# Antibody replacements against a DUF1492 domain-containing protein

The binder, an antibody Fv, covered a largely helical surface of a DUF1492 domain-containing protein, where exposed hydrophobic side chains lay among charged ones. All structures and binding effects described here were computed, not measured.

Target: MKKAVFLHMEAILRDYPKIDEYIKNRQNSAYYSIEDDRFIASLRWQKKCVTEVLLKTDFATKRVIDALYFQRNPNLTLEGVADHLHISRTNLYYKRNHFLETLRKELGW

Starting Fv: VH: QVQLQESGGGLVNLGGSMTLSCVASGFTSDDSFISWVRQTPEKTLELVAAIIEKWNAIYYPDTLKGRVTISRDNAKKTLYLQMSSLNFEDTALYYCARVPPGTDYLEYWGQGTTVTVSS VL: DIELTQSPPSLPVSLGDQVSISCRSSQSLLNGYGDTRLHWYLQKPGQSPKLVIYKVSNRASGVPDRFSGSGSGTDFTLKISRVAAEDLGLYFCSQTAGALITFGSGTKLEIK

Predicted starting complex, target first:
Amino acid sequence: MKKAVFLHMEAILRDYPKIDEYIKNRQNSAYYSIEDDRFIASLRWQKKCVTEVLLKTDFATKRVIDALYFQRNPNLTLEGVADHLHISRTNLYYKRNHFLETLRKELGW
Amino acid sequence: QVQLQESGGGLVNLGGSMTLSCVASGFTSDDSFISWVRQTPEKTLELVAAIIEKWNAIYYPDTLKGRVTISRDNAKKTLYLQMSSLNFEDTALYYCARVPPGTDYLEYWGQGTTVTVSS
Amino acid sequence: DIELTQSPPSLPVSLGDQVSISCRSSQSLLNGYGDTRLHWYLQKPGQSPKLVIYKVSNRASGVPDRFSGSGSGTDFTLKISRVAAEDLGLYFCSQTAGALITFGSGTKLEIK
């Protein structure tokens, strides 16, 4: 996976807990437009794809994604997350990368 | 002890609406994968809706989208299924079922609540 | 959607018989971590489904060792080596490899 695509998949995951809030804010804009419709459709597609990947992902990988992207503790390094989850750094990277590759495919990237 | 109890079934007119409830006890609801599964009179099992409550990650089969809404009341530990535009194919026994943390299969099932659509 | 084709639809037996139930999926149920997410349920009359086998070959708690599961990829089998009266009912295979959980159409195990 190219670096730029990897970073984009990570950004989508960081946005996931806030997607409903982002949609609501755009719908409540005083100057709602066709561009806002396209933006909301993109956010709904992203939410759908992440949800579907989560539903078919194993429990251990869900814990990694939650710790890295959804709950994000800025005081923890990757080593700290791996220690908290009682897994090796290598296994953490494997689970993360597998999830991101699955998400890339689901989104059609 | 994990228990799931469905309610809210009954006789509903064609084109009508209804709401089913699932009360859960014996486990935390915020990290649960919970689903509604229905069994038709022909005994076919079908997923109706699913949620991972922790992230509000909600899934509807394409065939049911727009007619089904899943929601929850955290204070009551209750999951709701709202169904609209009911047709005869919606006649079924509706189960609430749970995938526990650390597994990937529906392990806990309630007793079900029957919905009958008539004209 | 992952379709599960189950056979036979009905399986009349005598107690003590050895029986097999087949389940075939429209695509591989193997995930990226080597797990194959195919499960078997028994539904007795008037009851909700109960797990018998998970992940192809693992017996659920309290399930006797006369139950065994096998298969890989797309082809799976549930075997009961000596059918007992408590084994009668409706058997379903189910998959959790996709976002949409799906079920086989069922096999009714009943006395001949």

H: and L: mark the binder's heavy and light chains, numbered sequentially rather than by an antibody scheme; unprefixed residues belong to the target. Each variant was built on and compared with the reference, the best design up to that point.

## H:Phe33Leu, H:Tyr59Val, H:Pro101Ile, L:Gly32Leu

H:Phe33 (CDR-H1) lay against Leu55, H:Tyr59 (CDR-H2) against Glu52 and Leu55, and H:Pro101 (CDR-H3) against Phe59. L:Gly32 (CDR-L1) made a backbone hydrogen bond to Tyr94.

Neither variant nor reference emerged as the better predicted binder, so the starting design stayed. H:Leu33 only grazed Leu55, H:Val59 lost Glu52, H:Ile101 kept Phe59, and L:Leu32 traded the hydrogen bond for packing on His98. Losses and gains may have cancelled.

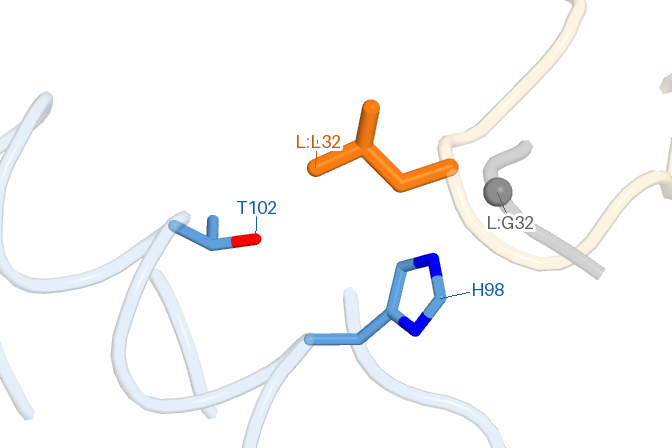
L:Gly32Leu near His98 and Thr102, with the old side chain gray, the new one orange and target residues blue. Here and below, any dashes link polar atoms that lie close in one sampled model; the text follows the consensus of the predictions, so the two can differ.

## L:Leu30Val, L:Tyr33Phe, L:Ala97Glu, L:Ala99Val

In CDR-L1, L:Leu30 had no stable contact, while L:Tyr33 touched Asp58, Lys95 and His98. In CDR-L3, L:Ala97 grazed Lys56 and L:Ala99 met Glu52 and Leu55.

Calculations indicated that these replacements favored complex formation, and the variant became the reference. L:Phe33 added Tyr94, L:Glu97 settled against Lys56, and L:Val99 both packed and formed a backbone hydrogen bond with Leu55; L:Val30 remained uninvolved. H:Asp31 gained a salt bridge to Arg63, though H:Phe33 lost Leu55. Closer light-chain packing probably helped, but no replacement was isolated.

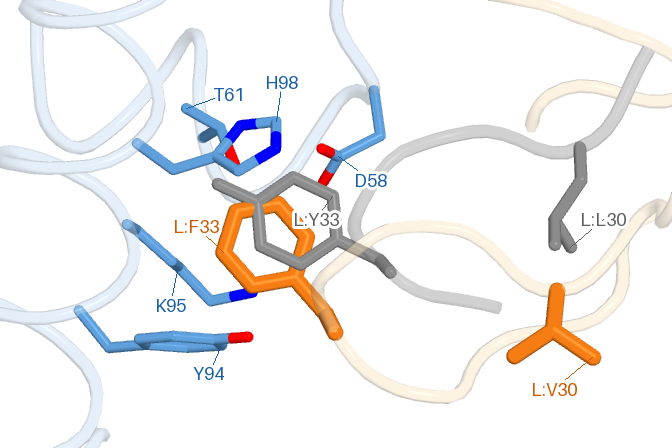
L:Tyr33Phe and L:Leu30Val with Asp58, Tyr94, Lys95 and His98.

## H:Trp55Leu, L:Phe33Met, L:Val99Leu

H:Trp55 (CDR-H2) covered Leu54, Lys62, Asp66 and Phe70. L:Phe33 rested on Asp58, Tyr94, Lys95 and His98, and L:Val99 on Leu55.

With these replacements, the modelled complex seemed far more loosely bound. No reliable binding arrangement emerged, perhaps because two broad aromatic surfaces were removed together.

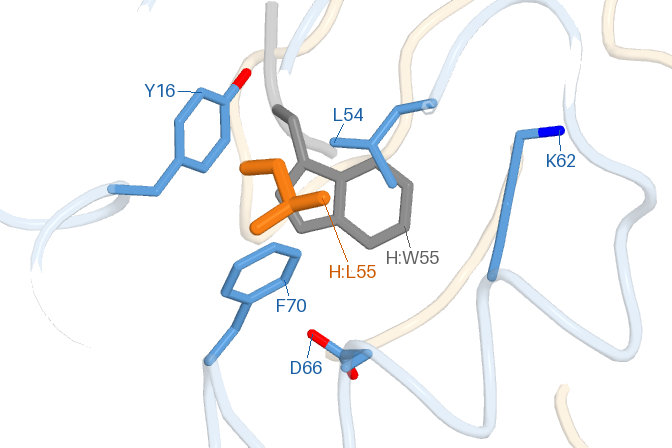
H:Trp55Leu with Leu54, Lys62, Asp66 and Phe70.

## H:Thr103Ile, L:Phe33Tyr, L:Glu97Gly

H:Thr103 (CDR-H3) brushed Phe59, L:Phe33 lay against Asp58, Tyr94, Lys95 and His98, and L:Glu97 against Lys56.

The variant was predicted to bind worse. L:Tyr33 hydrogen-bonded to Thr57 but left Tyr94 and Lys95, L:Gly97 hardly reached Lys56, and H:Ile103 held no contact. The Arg63 salt bridge also vanished. The new hydrogen bond apparently did not repay these losses.

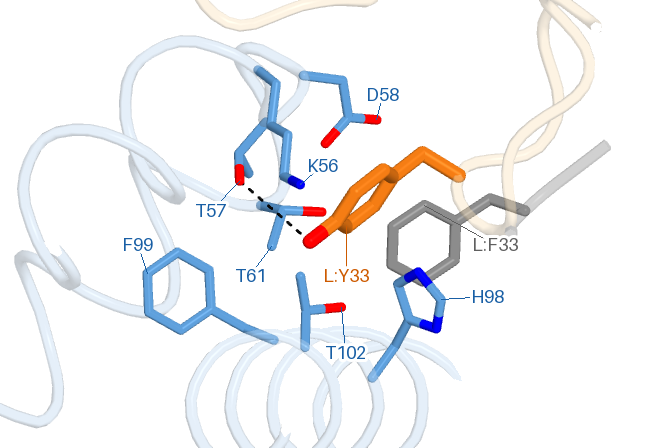
L:Phe33Tyr near Thr57, Asp58, Thr61 and His98, with the old binder overlaid on the new pose.

## H:Asp104Val, L:Arg37His

H:Asp104 (CDR-H3) had no lasting target contact, whereas L:Arg37 (CDR-L1) formed a salt bridge with Asp58.

The pair amounted to a large predicted downgrade, and the variant could not be placed reliably. Histidine, shorter and mostly uncharged, probably could not sustain the salt bridge, though the valine may also have contributed.

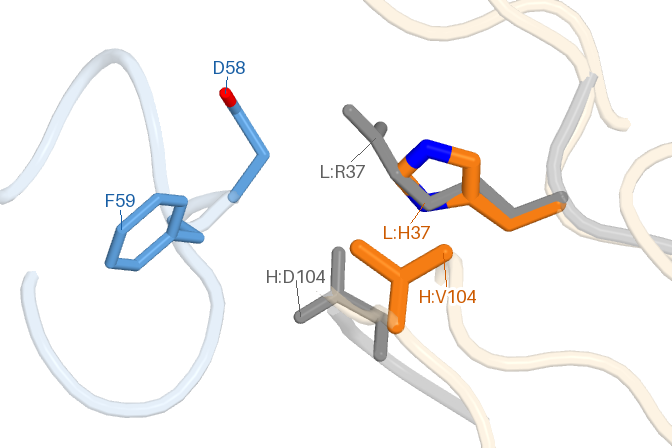
L:Arg37His and H:Asp104Val near Asp58 and Phe59, overlaid on the reference pose.

## H:Ile52Trp, H:Ile58Leu, L:Gly32Pro, L:Glu97Gln

In CDR-H2, H:Ile52 touched Leu55 and Lys62, and H:Ile58 grazed Leu55. L:Gly32 hydrogen-bonded to Tyr94, and L:Glu97 met Lys56.

Predicted affinity declined steeply from the reference. H:Trp52 moved from Leu55 to Leu54, while H:Trp55 lost Leu54 and Lys62, suggesting that the added bulk displaced its neighbor. H:Leu58 and L:Gln97 made only glancing contacts, and L:Pro32 touched Tyr94 without the hydrogen bond.

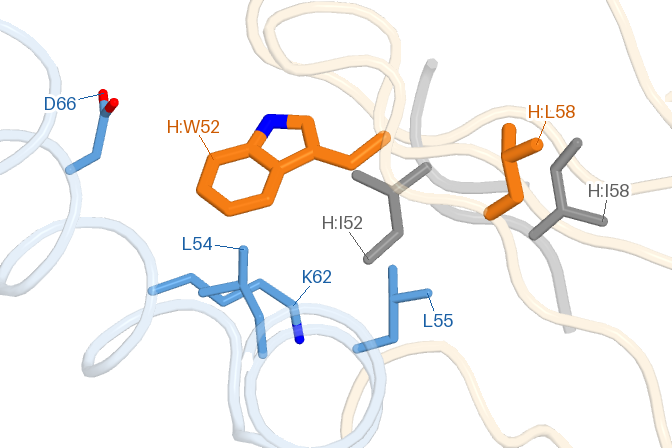
H:Ile52Trp and H:Ile58Leu with Leu54, Leu55, Lys62 and Asp66.

## H:Trp55Tyr, L:Gly32Pro, L:Ile101Thr

H:Trp55 spanned Leu54, Lys62, Asp66 and Phe70, and L:Gly32 bonded to Tyr94 through its backbone. L:Ile101 (CDR-L3) had no regular partner.

Of the two designs, the variant was the better predicted binder and became the reference. H:Tyr55 kept Leu54 and Phe70 and hydrogen-bonded to Asp66; a ring carrying a hydroxyl plausibly suited this hydrophobic patch with its acidic edge. L:Pro32 retained the backbone bond while packing on Tyr94 and His98, and L:Thr101 stayed uninvolved. H:Asp104 also reached Asp58 and Phe59. Credit could not be divided among the replacements.

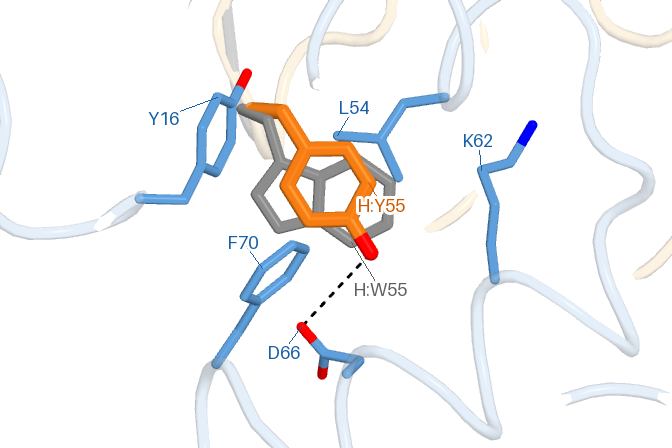
H:Trp55Tyr with Leu54, Lys62, Asp66 and Phe70.

## H:Ser32Gly, H:Tyr55Leu, L:Asn31Asp, L:Val99Ala

H:Ser32 (CDR-H1) and L:Asn31 (CDR-L1) lacked stable contacts. H:Tyr55 engaged Leu54, Phe70 and Asp66, and L:Val99 held Leu55.

Calculations indicated that this set strongly disfavored complex formation. H:Leu55 lost the Asp66 hydrogen bond, L:Ala99 kept only its backbone bond, and H:Gly32 touched nothing consistently. L:Asp31 put a negative charge near Asp58, probably adding repulsion to the lost contacts.

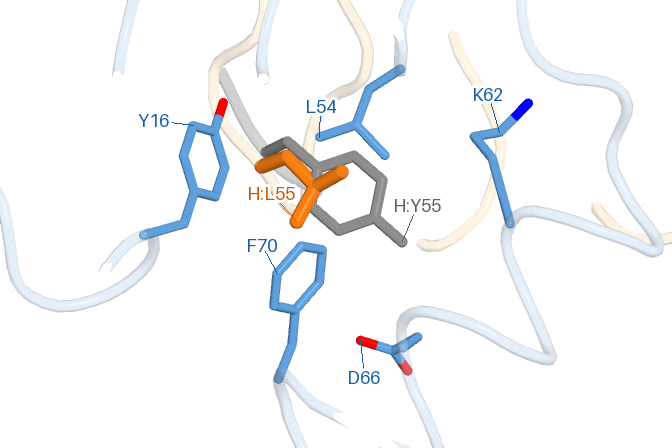
H:Tyr55Leu with Leu54, Asp66 and Phe70.

## H:Ile52Val, H:Tyr55Lys, L:Glu97Tyr, L:Gly98Asp

H:Ile52 met Leu55 and Lys62, H:Tyr55 bridged Leu54, Phe70 and Asp66, and L:Glu97 touched Lys56. L:Gly98 (CDR-L3) skimmed Leu55, Lys56 and Thr57.

The modelled complex seemed much looser with these replacements, and its geometry was uncertain. Lysine may have covered the hydrophobic patch poorly, and aspartate may have crowded the space beside the glycine.

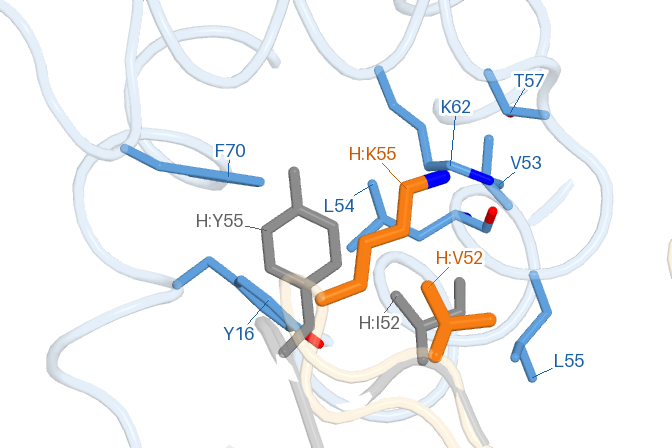
H:Tyr55Lys and H:Ile52Val near Leu54, Leu55, Lys62 and Phe70, overlaid on the reference pose.

## H:Tyr55Asp, H:Tyr59Asn, L:Phe33Tyr, L:Glu97Tyr

H:Tyr55 contacted Leu54, Phe70 and Asp66, and H:Tyr59 contacted Leu55. L:Phe33 lay on Tyr94, Lys95 and His98, and L:Glu97 on Lys56.

This variant was expected to bind far worse and had no dependable pose. Two heavy-chain rings became small polar groups, and H:Asp55 would probably have repelled Asp66.

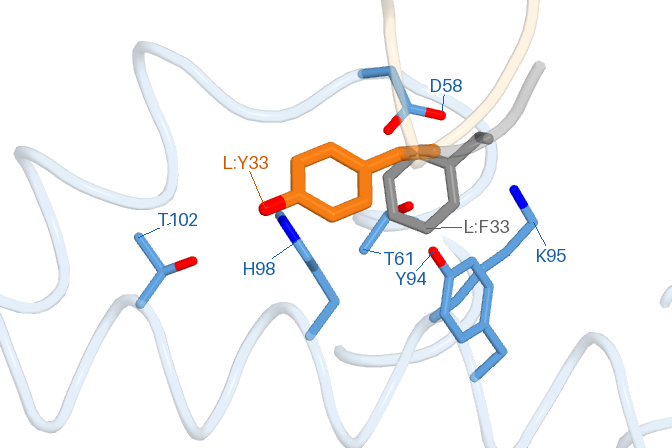
L:Phe33Tyr near Tyr94, Lys95 and His98, overlaid on the reference pose.

## H:Asp31Ser, H:Asp104Val, L:Arg37Leu, L:Leu100Glu

H:Asp31 (CDR-H1) grazed Phe59, and H:Asp104 touched Asp58 and Phe59. L:Arg37 paired with Asp58, and L:Leu100 (CDR-L3) rested on Leu55.

The set counted as a major downgrade to predicted binding, with no convincing complex. Likely causes included removing Asp58's positive partner and placing a charge beside the hydrophobic Leu55.

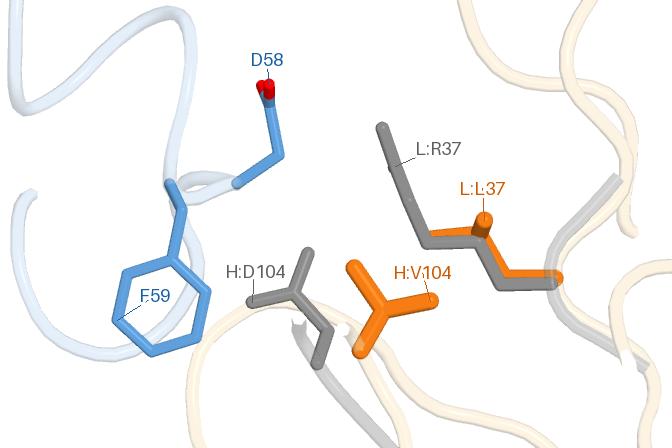
H:Asp104Val and L:Arg37Leu near Asp58 and Phe59, overlaid on the reference pose.

## H:Ile52Val, H:Tyr55Leu, L:Phe33Tyr, L:Arg37His

H:Ile52 touched Leu55 and Lys62; H:Tyr55, Leu54, Phe70 and Asp66; and L:Phe33, Tyr94, Lys95 and His98. L:Arg37 formed the Asp58 salt bridge.

Computed affinity fell below the reference. H:Val52 just brushed Leu55, H:Leu55 kept only Leu54, and L:Tyr33 exchanged its packing for a backbone hydrogen bond to Lys95. L:His37 touched Asp58 without a salt bridge. Thinner contacts probably explained the decline, though not why it was milder than in other variants with H:Leu55 or L:His37.

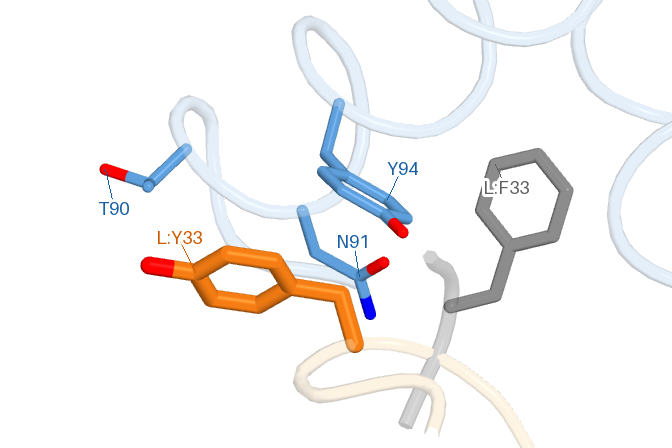
L:Phe33Tyr near Thr90, Asn91 and Tyr94, with the old binder overlaid on the new pose.

## H:Ile52Leu, H:Lys54Arg, H:Tyr55Asn, L:Phe33Tyr

H:Ile52 sat against Leu55 and Lys62, and H:Lys54 (CDR-H2) made a salt bridge to Asp66. H:Tyr55 met Leu54, Phe70 and Asp66, while L:Phe33 met Tyr94, Lys95 and His98.

Of the two, the reference was by far the better predicted binder. H:Leu52 broadened its contacts, H:Arg54 preserved the salt bridge, and L:Tyr33 hydrogen-bonded to Thr61 but left His98. H:Asn55 scarcely reached Leu54 and Phe70, and H:Asp104 lost its contacts. Uncovering the hydrophobic patch may have outweighed the gains.

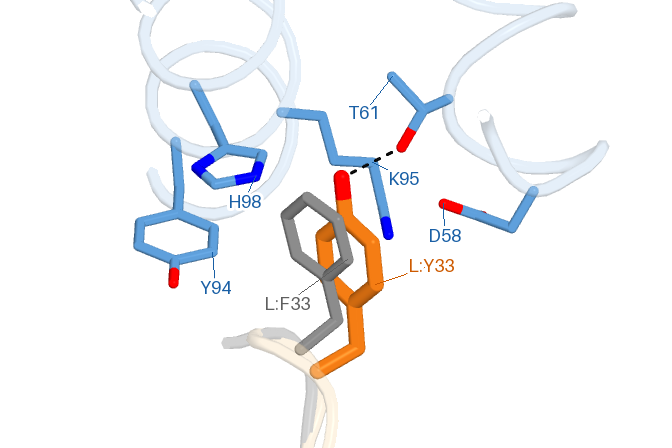
L:Phe33Tyr with Asp58, Thr61, Tyr94, Lys95 and His98.

## L:Val99Ile, L:Leu100Asn

Both original CDR-L3 residues lay against Leu55, and L:Val99 also hydrogen-bonded to its backbone.

Calculations indicated that the pair heavily disfavored complex formation. L:Ile99 kept the packing but lost the bond, and L:Asn100 disengaged. The binder shifted, taking H:Ala57 and H:Tyr59 off Leu55 too. A snug hydrophobic fit here probably helped position both chains.

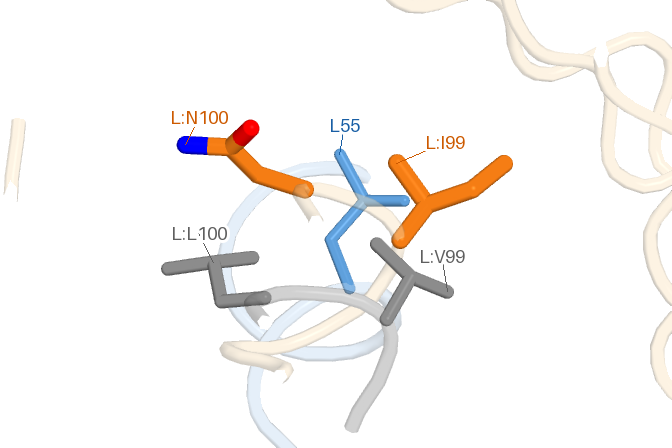
L:Val99Ile and L:Leu100Asn beside Leu55.

## H:Val99Ala, H:Pro100Gly

Neither of these CDR-H3 residues was in sustained contact with the target.

With both replaced, the modelled complex seemed more tightly bound, and the variant became the reference. The new residues made no stable contacts either, so contacts did not explain the gain. Smaller residues and a freer backbone may have let the loop settle more comfortably.

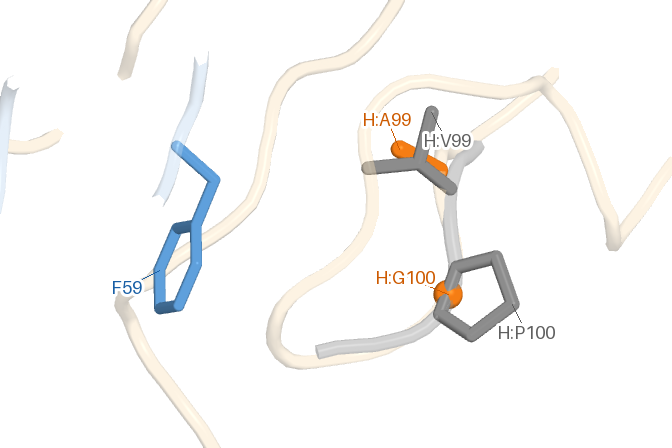
H:Val99Ala and H:Pro100Gly with Phe59.

## H:Ile58Phe, L:Gly98Phe

H:Ile58 lightly touched Leu55, and L:Gly98 skimmed Leu55, Lys56 and Thr57.

The variant was predicted to bind much worse, and its placement was unresolved. Slight contact need not mean spare room: either ring might have clashed, particularly the one replacing glycine.

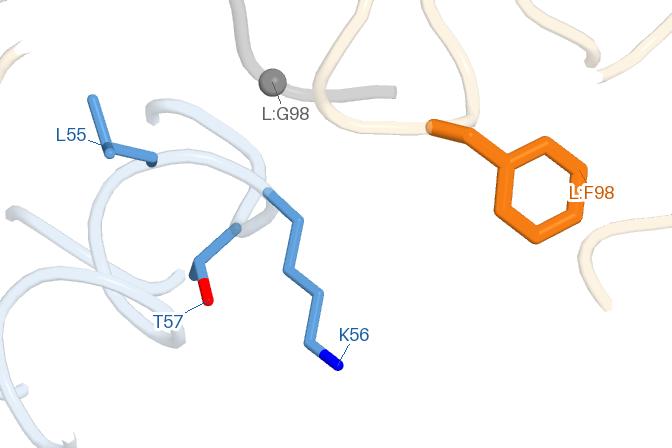
L:Gly98Phe near Leu55, Lys56 and Thr57, overlaid on the reference pose.

## H:Tyr55Met, L:Pro32Arg, L:Gly98Ser, L:Leu100Val

H:Tyr55 engaged Leu54, Phe70 and Asp66, and L:Pro32 engaged Tyr94 and His98. L:Gly98 passed close to Leu55, Lys56 and Thr57, while L:Leu100 touched Leu55.

These replacements were a severe predicted downgrade and yielded no trustworthy pose. Methionine lacked tyrosine's ring and hydroxyl, and valine shortened the reach toward Leu55, but any of the four could have been responsible.

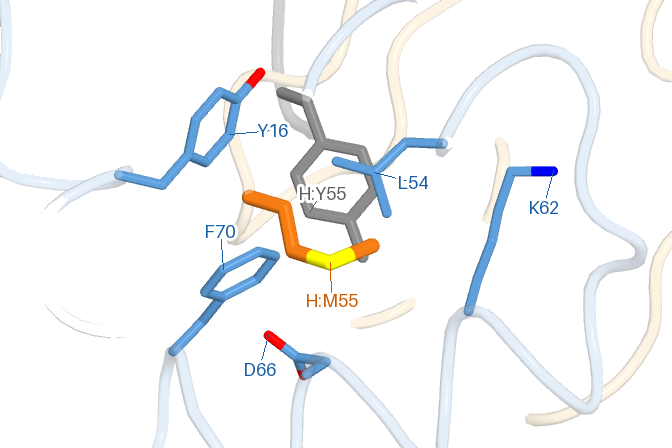
H:Tyr55Met with Leu54, Asp66 and Phe70.

## The resulting design and the target's preferences

The best design was the H:Val99Ala, H:Pro100Gly variant, which also carried H:Trp55Tyr, L:Leu30Val, L:Gly32Pro, L:Tyr33Phe, L:Ala97Glu, L:Ala99Val and L:Ile101Thr. It had a confidently modelled interface and was predicted to bind far better than the starting Fv.

Final Fv: VH: QVQLQESGGGLVNLGGSMTLSCVASGFTSDDSFISWVRQTPEKTLELVAAIIEKYNAIYYPDTLKGRVTISRDNAKKTLYLQMSSLNFEDTALYYCARAGPGTDYLEYWGQGTTVTVSS VL: DIELTQSPPSLPVSLGDQVSISCRSSQSLVNPFGDTRLHWYLQKPGQSPKLVIYKVSNRASGVPDRFSGSGSGTDFTLKISRVAAEDLGLYFCSQTEGVLTTFGSGTKLEIK

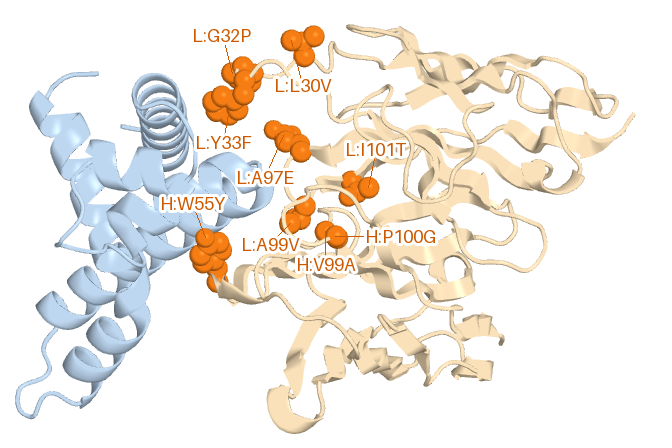
The whole final complex, with the target pale blue, the binder pale orange and side chains that differ from the start as orange spheres.

The predictions favored hydrophobic enclosure of Leu55 by H:Ile52, H:Ala57, H:Tyr59, L:Val99 and L:Leu100, with a backbone hydrogen bond from L:Val99. They favored an aromatic residue over Leu54 and Phe70, with H:Tyr55 also bonding to Asp66, and ring packing by L:Pro32 and L:Phe33 along the helix bearing Tyr94 and His98. Charges were matched by H:Lys54 at Asp66, L:Arg37 at Asp58 and L:Glu97 at Lys56. Small residues were preferred at H:99 and H:100.

Variants fared worse in the predictions when they put a nonaromatic residue at H:55, restored tyrosine at L:33, replaced L:Arg37 or L:Gly98, or made L:100 polar. Added negative charge near Asp58 also looked risky, although H:Asp104 was tolerated there. Because every replacement came with others, these preferences remained inferences from combinations.